# A helical minibinder on the loops of a LURP-one-related protein

The surface covered by the binder was a patch of loops, rich in aromatic and leucine side chains, with a lysine among them. It belonged to a LURP-one-related family protein from the Asgard group, of which the sequence here may be a single domain. The binder was a three-helix miniprotein of 68 residues. All structures and outcomes described here are a model's predictions, and none was measured in a laboratory.

Target sequence: METNEQIPGEERQFRVKQKIISLRPVYEIYEEASDKKVAIGRQTWLSFLRSTIHIEDPNENRLLTAKSGLFKKKFELVEPSGEVVGAIERPWFSFGKKFKILYRDEVIKAEGGILGWGFEGYSSSGHFALKLDKKVISLRDEFRVTVGRYMDWLHGVTAAIVVDMMFFQDND

Starting binder: NPPPPPSSEENEAELEYLLRRYLRADKAGDEKGEDYYEQRIAEFIKEYNLDGSVQKIFEKVVKEIAAQ

The predicted pose of the binder on its target:
Amino acid sequence: METNEQIPGEERQFRVKQKIISLRPVYEIYEEASDKKVAIGRQTWLSFLRSTIHIEDPNENRLLTAKSGLFKKKFELVEPSGEVVGAIERPWFSFGKKFKILYRDEVIKAEGGILGWGFEGYSSSGHFALKLDKKVISLRDEFRVTVGRYMDWLHGVTAAIVVDMMFFQDND
Amino acid sequence: NPPPPPSSEENEAELEYLLRRYLRADKAGDEKGEDYYEQRIAEFIKEYNLDGSVQKIFEKVVKEIAAQ
Repeated sequence: METNEQIPGEERQFRVKQKIISLRPVYEIYEEASDKKVAIGRQTWLSFLRSTIHIEDPNENRLLTAKSGLFKKKFELVEPSGEVVGAIERPWFSFGKKFKILYRDEVIKAEGGILGWGFEGYSSSGHFALKLDKKVISLRDEFRVTVGRYMDWLHGVTAAIVVDMMFFQDND
Repeated sequence: NPPPPPSSEENEAELEYLLRRYLRADKAGDEKGEDYYEQRIAEFIKEYNLDGSVQKIFEKVVKEIAAQ
């Protein structure tokens, strides 16, 4: 009976609310089907050179860390074990808002850039991976993430938050 | 007595050179060159405590390369 949470390969939708707490961005992550907060992301706020986003469950257990390299060109997704499970990278001189996500030995790309407000990412094999959509939610501090069966939900949502930070947010 | 630190101008000139190489490698899609200079820049900033200078030099070089 648990069709919304348990169907393998089904797309899952999340709502991400950004707040500023103690001068740092905080991302509250809700699963749309249940309207439950499933994770919280906390971003470091004082560095031109680097940034880190820590993702925790609602009980403050560490789930994932998105850790940047120099100049925030690349973020690695690191599990608590220290394993790097993916990365998000943007070139400094690209036409349009371009990036790539390295995941499970494939590259996920957003073809054709979305004008202003989001993206859809597909694997090199053409499988839907994730979608960030700020335009559908007109609230200034909220966006929707859809994660397909190709990606783990936590990896997909975290990657979307990184892309949002890279292209759609001011950093302090 | 320890030797005097290199001048701010000398260190900033070297940092600018490294940043220019890094950003040109990025523009050309030269991933190996980009990784090499990124590492050089990180080491240089740490060695000479250039954290406070890097943003202005980075932004300067980005503007110059974009204008070419």

In the starting model, binder helix 1 lay against the target's F71, W92 and F93. Helix 2 met target residues L49, L70, F71 and K73, while helix 3 ran from the target's F48 and L49, past F71 and W92, to F93. Each trial made one or more swaps in the binder and was compared with the incumbent, the best design up to that point.

## Around the target's W92 and F93

Trial 1 made the swap I65V, and the predicted interaction with the target was preserved at about the incumbent's level. Near the end of helix 3, isoleucine had touched the target's F93, and valine did the same. Both are branched and nonpolar, and the extra carbon of isoleucine apparently added little here. The starting design remained the incumbent.

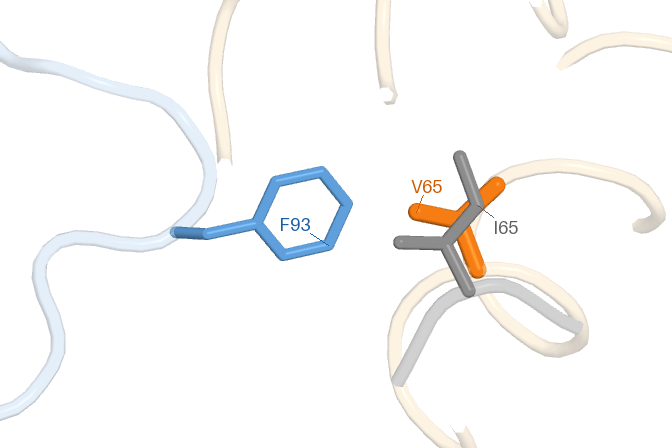
I65V beside the target's F93, with the old side chain in gray, the new one in orange and target residues in blue. Dashes in these pictures mark polar contacts in a single prediction; a bond that most other predictions lack is treated as absent in the text.

Trial 2, G33V+V62M, had higher predicted affinity than the incumbent. Position 33, in helix 2, made no lasting contact with the target as either glycine or valine. In helix 3, V62 had reached only the target's F93, whereas the longer, flexible methionine also reached W92. Elsewhere, binder Y22 gained a hydrogen bond to target W92, and binder D51 came against target L49. Fuller coverage of the aromatic loop may have helped, as might replacing a flexible glycine within a helix, but the two effects could not be separated. Both swaps were carried forward.

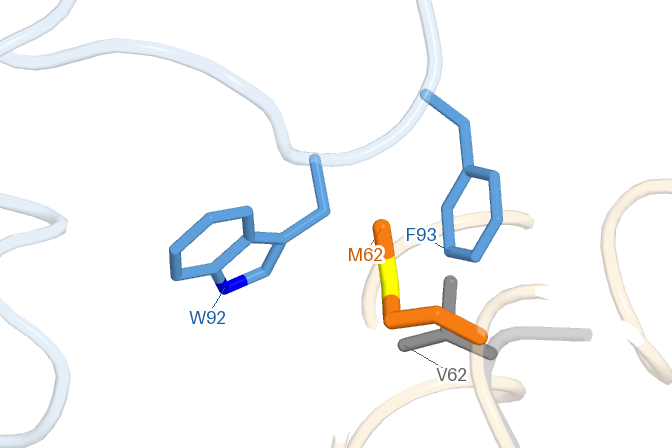
V62M with the target's W92 and F93.

In trial 3, L23F appeared to leave the modelled binder better at binding the target. This helix 1 position touched the target's W92 and F93 both before and after, so the likely benefit was a closer fit: phenylalanine offers a broad ring that can meet other rings by its face or edge. Binder A66 also gained contact with target F93. The gain came despite binder E31 drawing near the target's E89, which carries the same charge. F23 joined the incumbent.

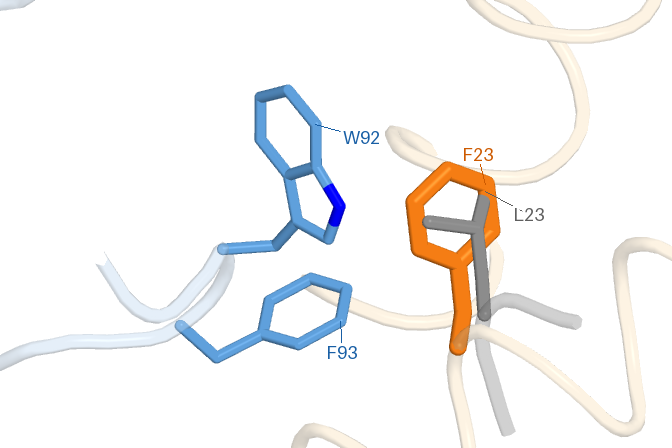
L23F with the target's W92 and F93.

## Around the target's F71

Once F58M was made in trial 4, the predicted interaction was severely undermined. From the middle of helix 3, F58 had touched the target's F48, F71 and W92, linking separate loops. With methionine, the model could not place the binder reliably, so there were no new contacts to interpret. Methionine is also hydrophobic, which suggested that the site depended on the size and rigid shape of the ring. F58 was retained.

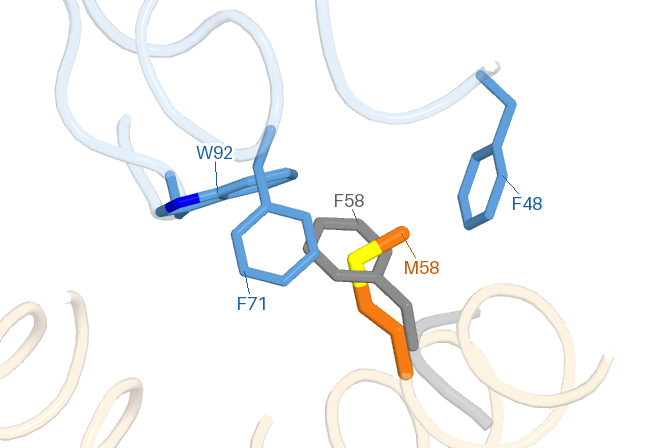
F58M with the target's F48, F71 and W92.

For Y22F, in trial 5, predicted affinity was far lower than the incumbent's. The new ring on helix 1 still lay against the target's F71 and W92, but without a hydroxyl it lost the hydrogen bond to W92. Binder D26 also lost a contact with target F93. The hydroxyl probably helped fix the position of the aromatic loop, supplying a directional interaction that nonpolar packing could not. Tyrosine stayed.

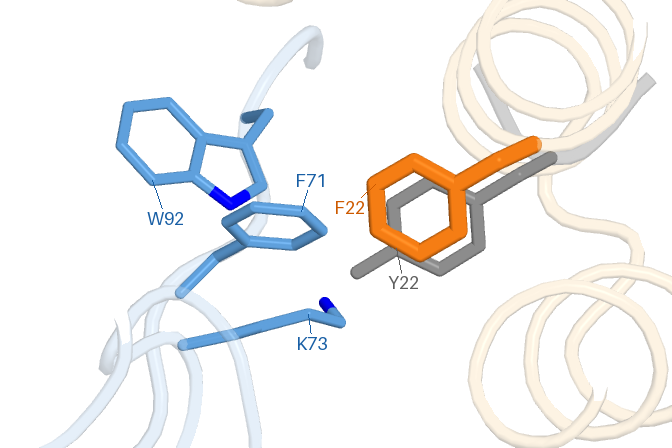
Y22F with the target's F71, K73 and W92.

In the model for trial 6, V54M left the binder much worse at binding. Both side chains, early in helix 3, touched the target's F48, L49 and F71. The only other change was that binder E31 moved away from target E89, so the contacts did not explain the decline. One possibility is that a space suited to compact valine accommodated the longer chain only with strain. The swap was discarded.

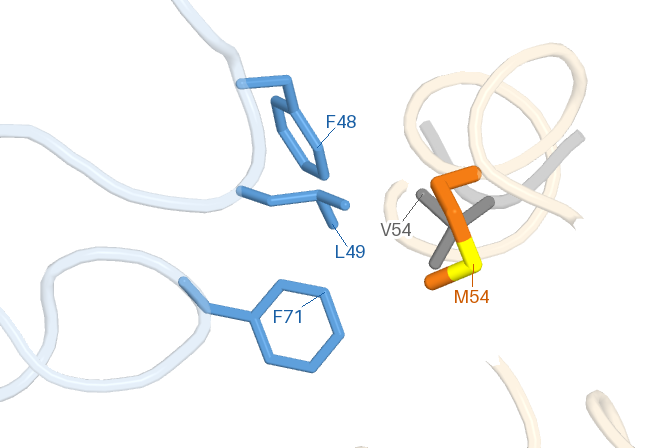
V54M with the target's F48, L49 and F71.

## Side chains facing the target's F93 and K73

With K27L+M62I in trial 7, the interaction was expected to be about as strong as the incumbent's. On helix 1, leucine touched the target's F93, as lysine had done, presumably through the nonpolar part of its chain. On helix 3, isoleucine kept methionine's contacts with target W92 and F93. Binder D26 lost its contact with F93 and its hydrogen bond to that residue's backbone, while binder E31 again moved away from target E89. Either these changes were minor or they offset one another. Neither swap was adopted.

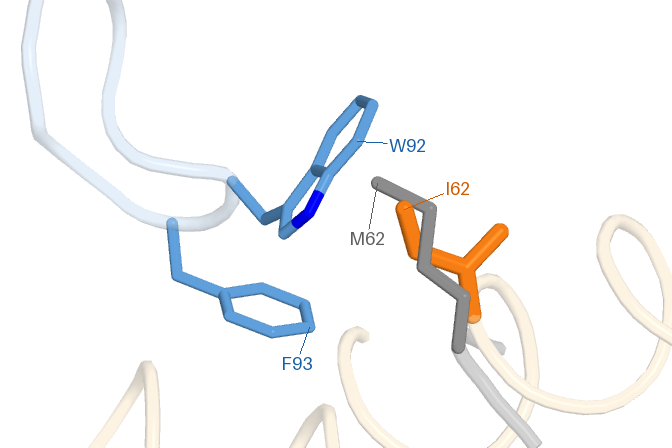
M62I with the target's W92 and F93.

Trial 8, E34Q+F58Q, fell far below the incumbent in predicted affinity. On helix 2, E34 had formed a salt bridge with the target's K73, which neutral glutamine cannot do. The other swap put a polar amide where a ring had joined target F48, F71 and W92. No dependable binding arrangement emerged. Given trial 4, the loss of F58 could have been enough, so the worth of the salt bridge remained unknown. The pair was rejected.

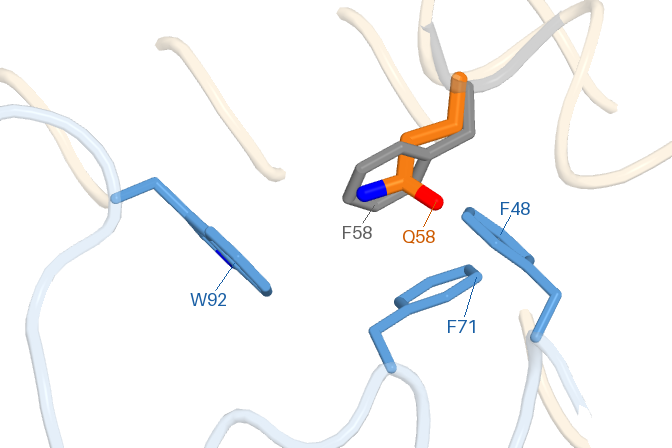
F58Q, with the variant overlaid on the earlier design's pose, beside the target's F48, F71 and W92.

## Around the target's F48

In trial 9, the model indicated that E59Y made the binder better at binding. Glutamate at this helix 3 position had no consistent partner on the target, whereas tyrosine lay against the target's F48. It probably extended the aromatic cluster, covering more of F48 while offering a hydroxyl compatible with water. Binder M62 lost its contact with target W92, suggesting that this contact was dispensable. The variant became the incumbent.

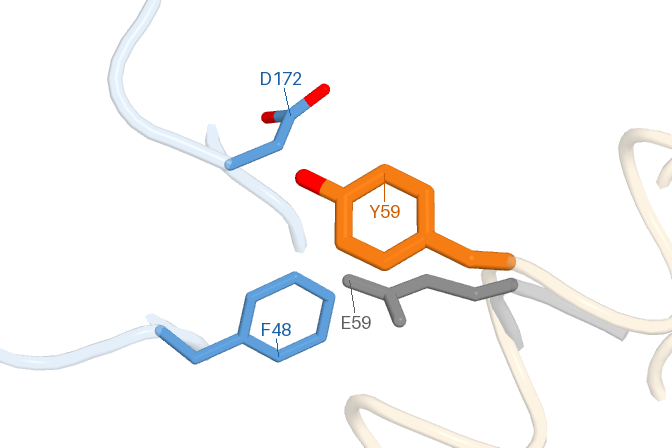
E59Y with the target's F48 and D172.

After Q55K+K56E in trial 10, the predicted interaction was essentially unchanged. On helix 3, K55 kept glutamine's contact with the target's F48 and added a salt bridge to D172, the last residue of the target chain. Position 56 had no stable target contact before or after, and binder M62 regained target W92. A salt bridge to an exposed, probably mobile chain end may be worth little, although K56E could have masked a benefit. Neither swap was kept.

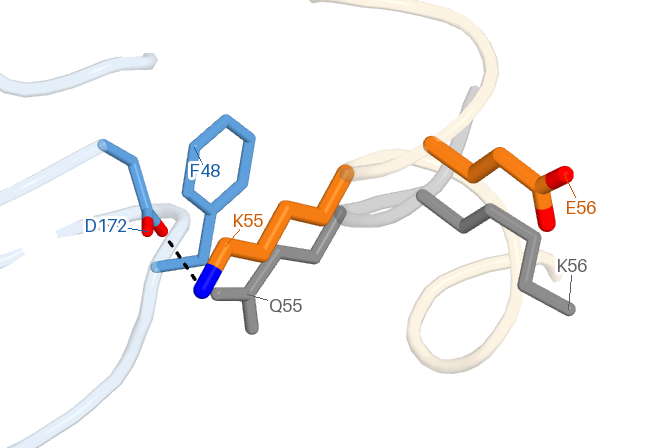
Q55K+K56E with the target's F48 and D172.

Predicted affinity for V54E, in trial 11, was much lower than for the incumbent. Valine had nestled among the target's F48, L49 and F71, but glutamate merely grazed F48. A carboxylate is costly to take out of water, and these nonpolar neighbours offered no compensating charge. Together with V54M, this suggested that the position needed a side chain both compact and hydrophobic. V54 remained.

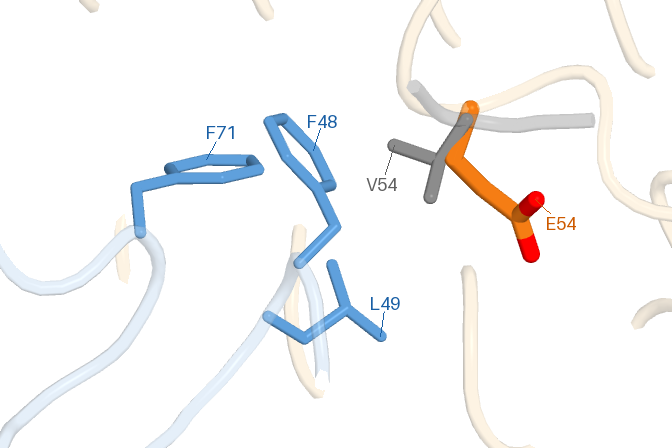
V54E with the target's F48, L49 and F71.

In trial 12, L19I+Q55W appeared to leave the modelled binder far worse at binding. L19 on helix 1 had touched the target's F71, and Q55 on helix 3 had touched F48. The variant's placement was too uncertain to assign contacts. Isoleucine branches closer to the backbone than leucine, and tryptophan is much bulkier than glutamine, so either or both might have disturbed the fit. The incumbent stood.

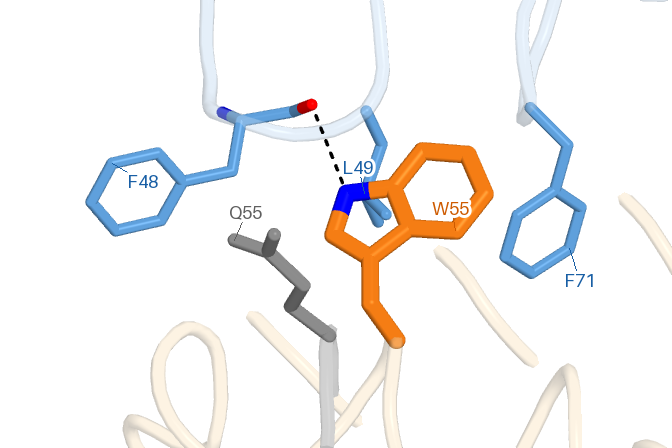
Q55W with the target's F48, L49 and F71.

## Helices 1 and 3, on and off the binding face

Once G52A was made in trial 13, the computed interaction stayed much as it had been. Neither residue, at the start of helix 3, held a contact with the target. Alanine generally favors a helix more than glycine does, but no advantage showed here, and glycine was kept.

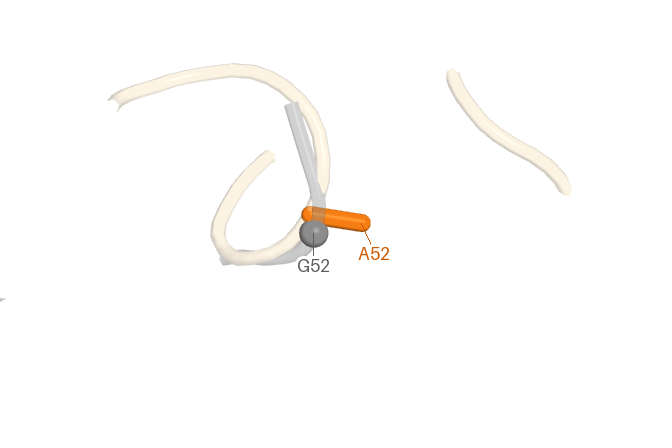
G52A, with no target residue near enough to be shown.

Trial 14, L19F, had far lower predicted affinity than the incumbent. Phenylalanine on helix 1 still touched the target's F71, as leucine had, but binder I41 on helix 2 lost its contact with target L70. The larger ring may have crowded the space between the helices and the loop. Thus the same substitution that had helped at position 23 was unfavorable at 19, and leucine stayed.

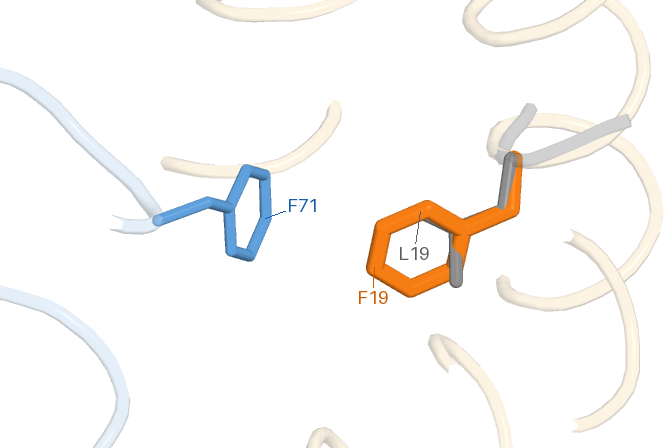
L19F with the target's F71.

In trial 15, E14K left the binder no better or worse at binding, according to the model. This helix 1 position made no persistent target contact with either charge, which probably explained why the reversal mattered so little. It was not carried forward.

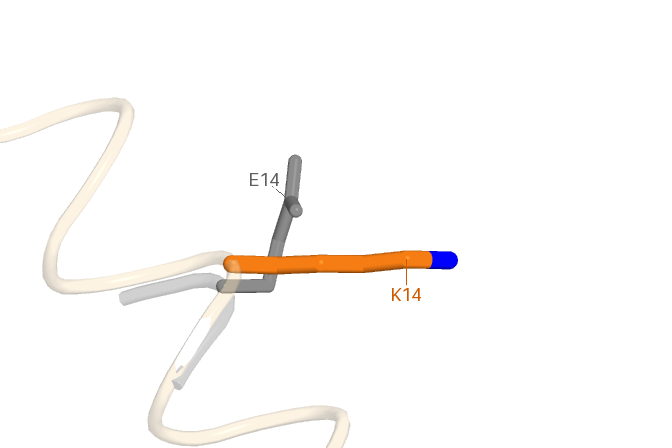
E14K, with no target residue near enough to be shown.

With F58M+A66V in trial 16, the predicted interaction was greatly weakened. Both positions lay on helix 3, where F58 had bridged the target's F48, F71 and W92, and A66 had touched F93. The model again found no trustworthy placement. Because F58M alone had done the same in trial 4, the result showed only that A66V did not rescue it. Both swaps were discarded.

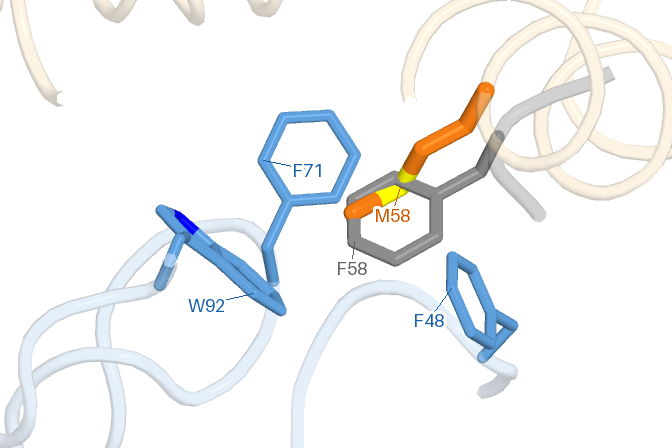
F58M with the target's F48, F71 and W92.

## What the target wants from a binder

The best design overall came from trial 9 and carried L23F+G33V+E59Y+V62M. Its interface was modelled with confidence, and it was predicted to bind far better than the starting design.

Final binder: NPPPPPSSEENEAELEYLLRRYFRADKAGDEKVEDYYEQRIAEFIKEYNLDGSVQKIFYKVMKEIAAQ

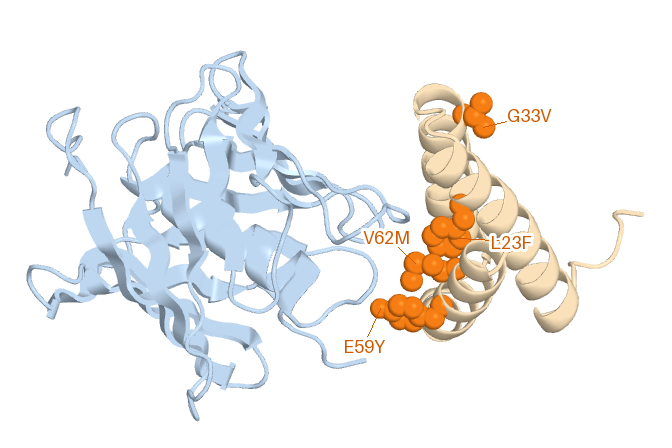
The whole final complex, with the target in pale blue, the binder in pale orange and side chains that differ from the start as orange spheres.

The predictions favored a closely fitted nonpolar centre. Binder F58 joined the target's F48, F71 and W92, compact V54 sat among F48, L49 and F71, and L19 met F71. Binder Y22 needed its hydroxyl, apparently for the hydrogen bond to target W92. Added rings were favored on the flanks, with F23 against target W92 and F93, and Y59 against target F48.

Binder positions 27, 62 and 65, around the target's F93, tolerated the aliphatic alternatives tried. Binder D26 and E34 paired with target K73, and I41 and I45 covered target L70 and L49, although none of these was tested alone. Single swaps away from the target made little difference.

The predictions argued against removing the ring at 58 or the hydroxyl at 22, placing a long or charged side chain at 54, and enlarging 19 to phenylalanine. On this aromatic surface, they favored hydrophobic side chains whose shape matched the particular space each had to fill.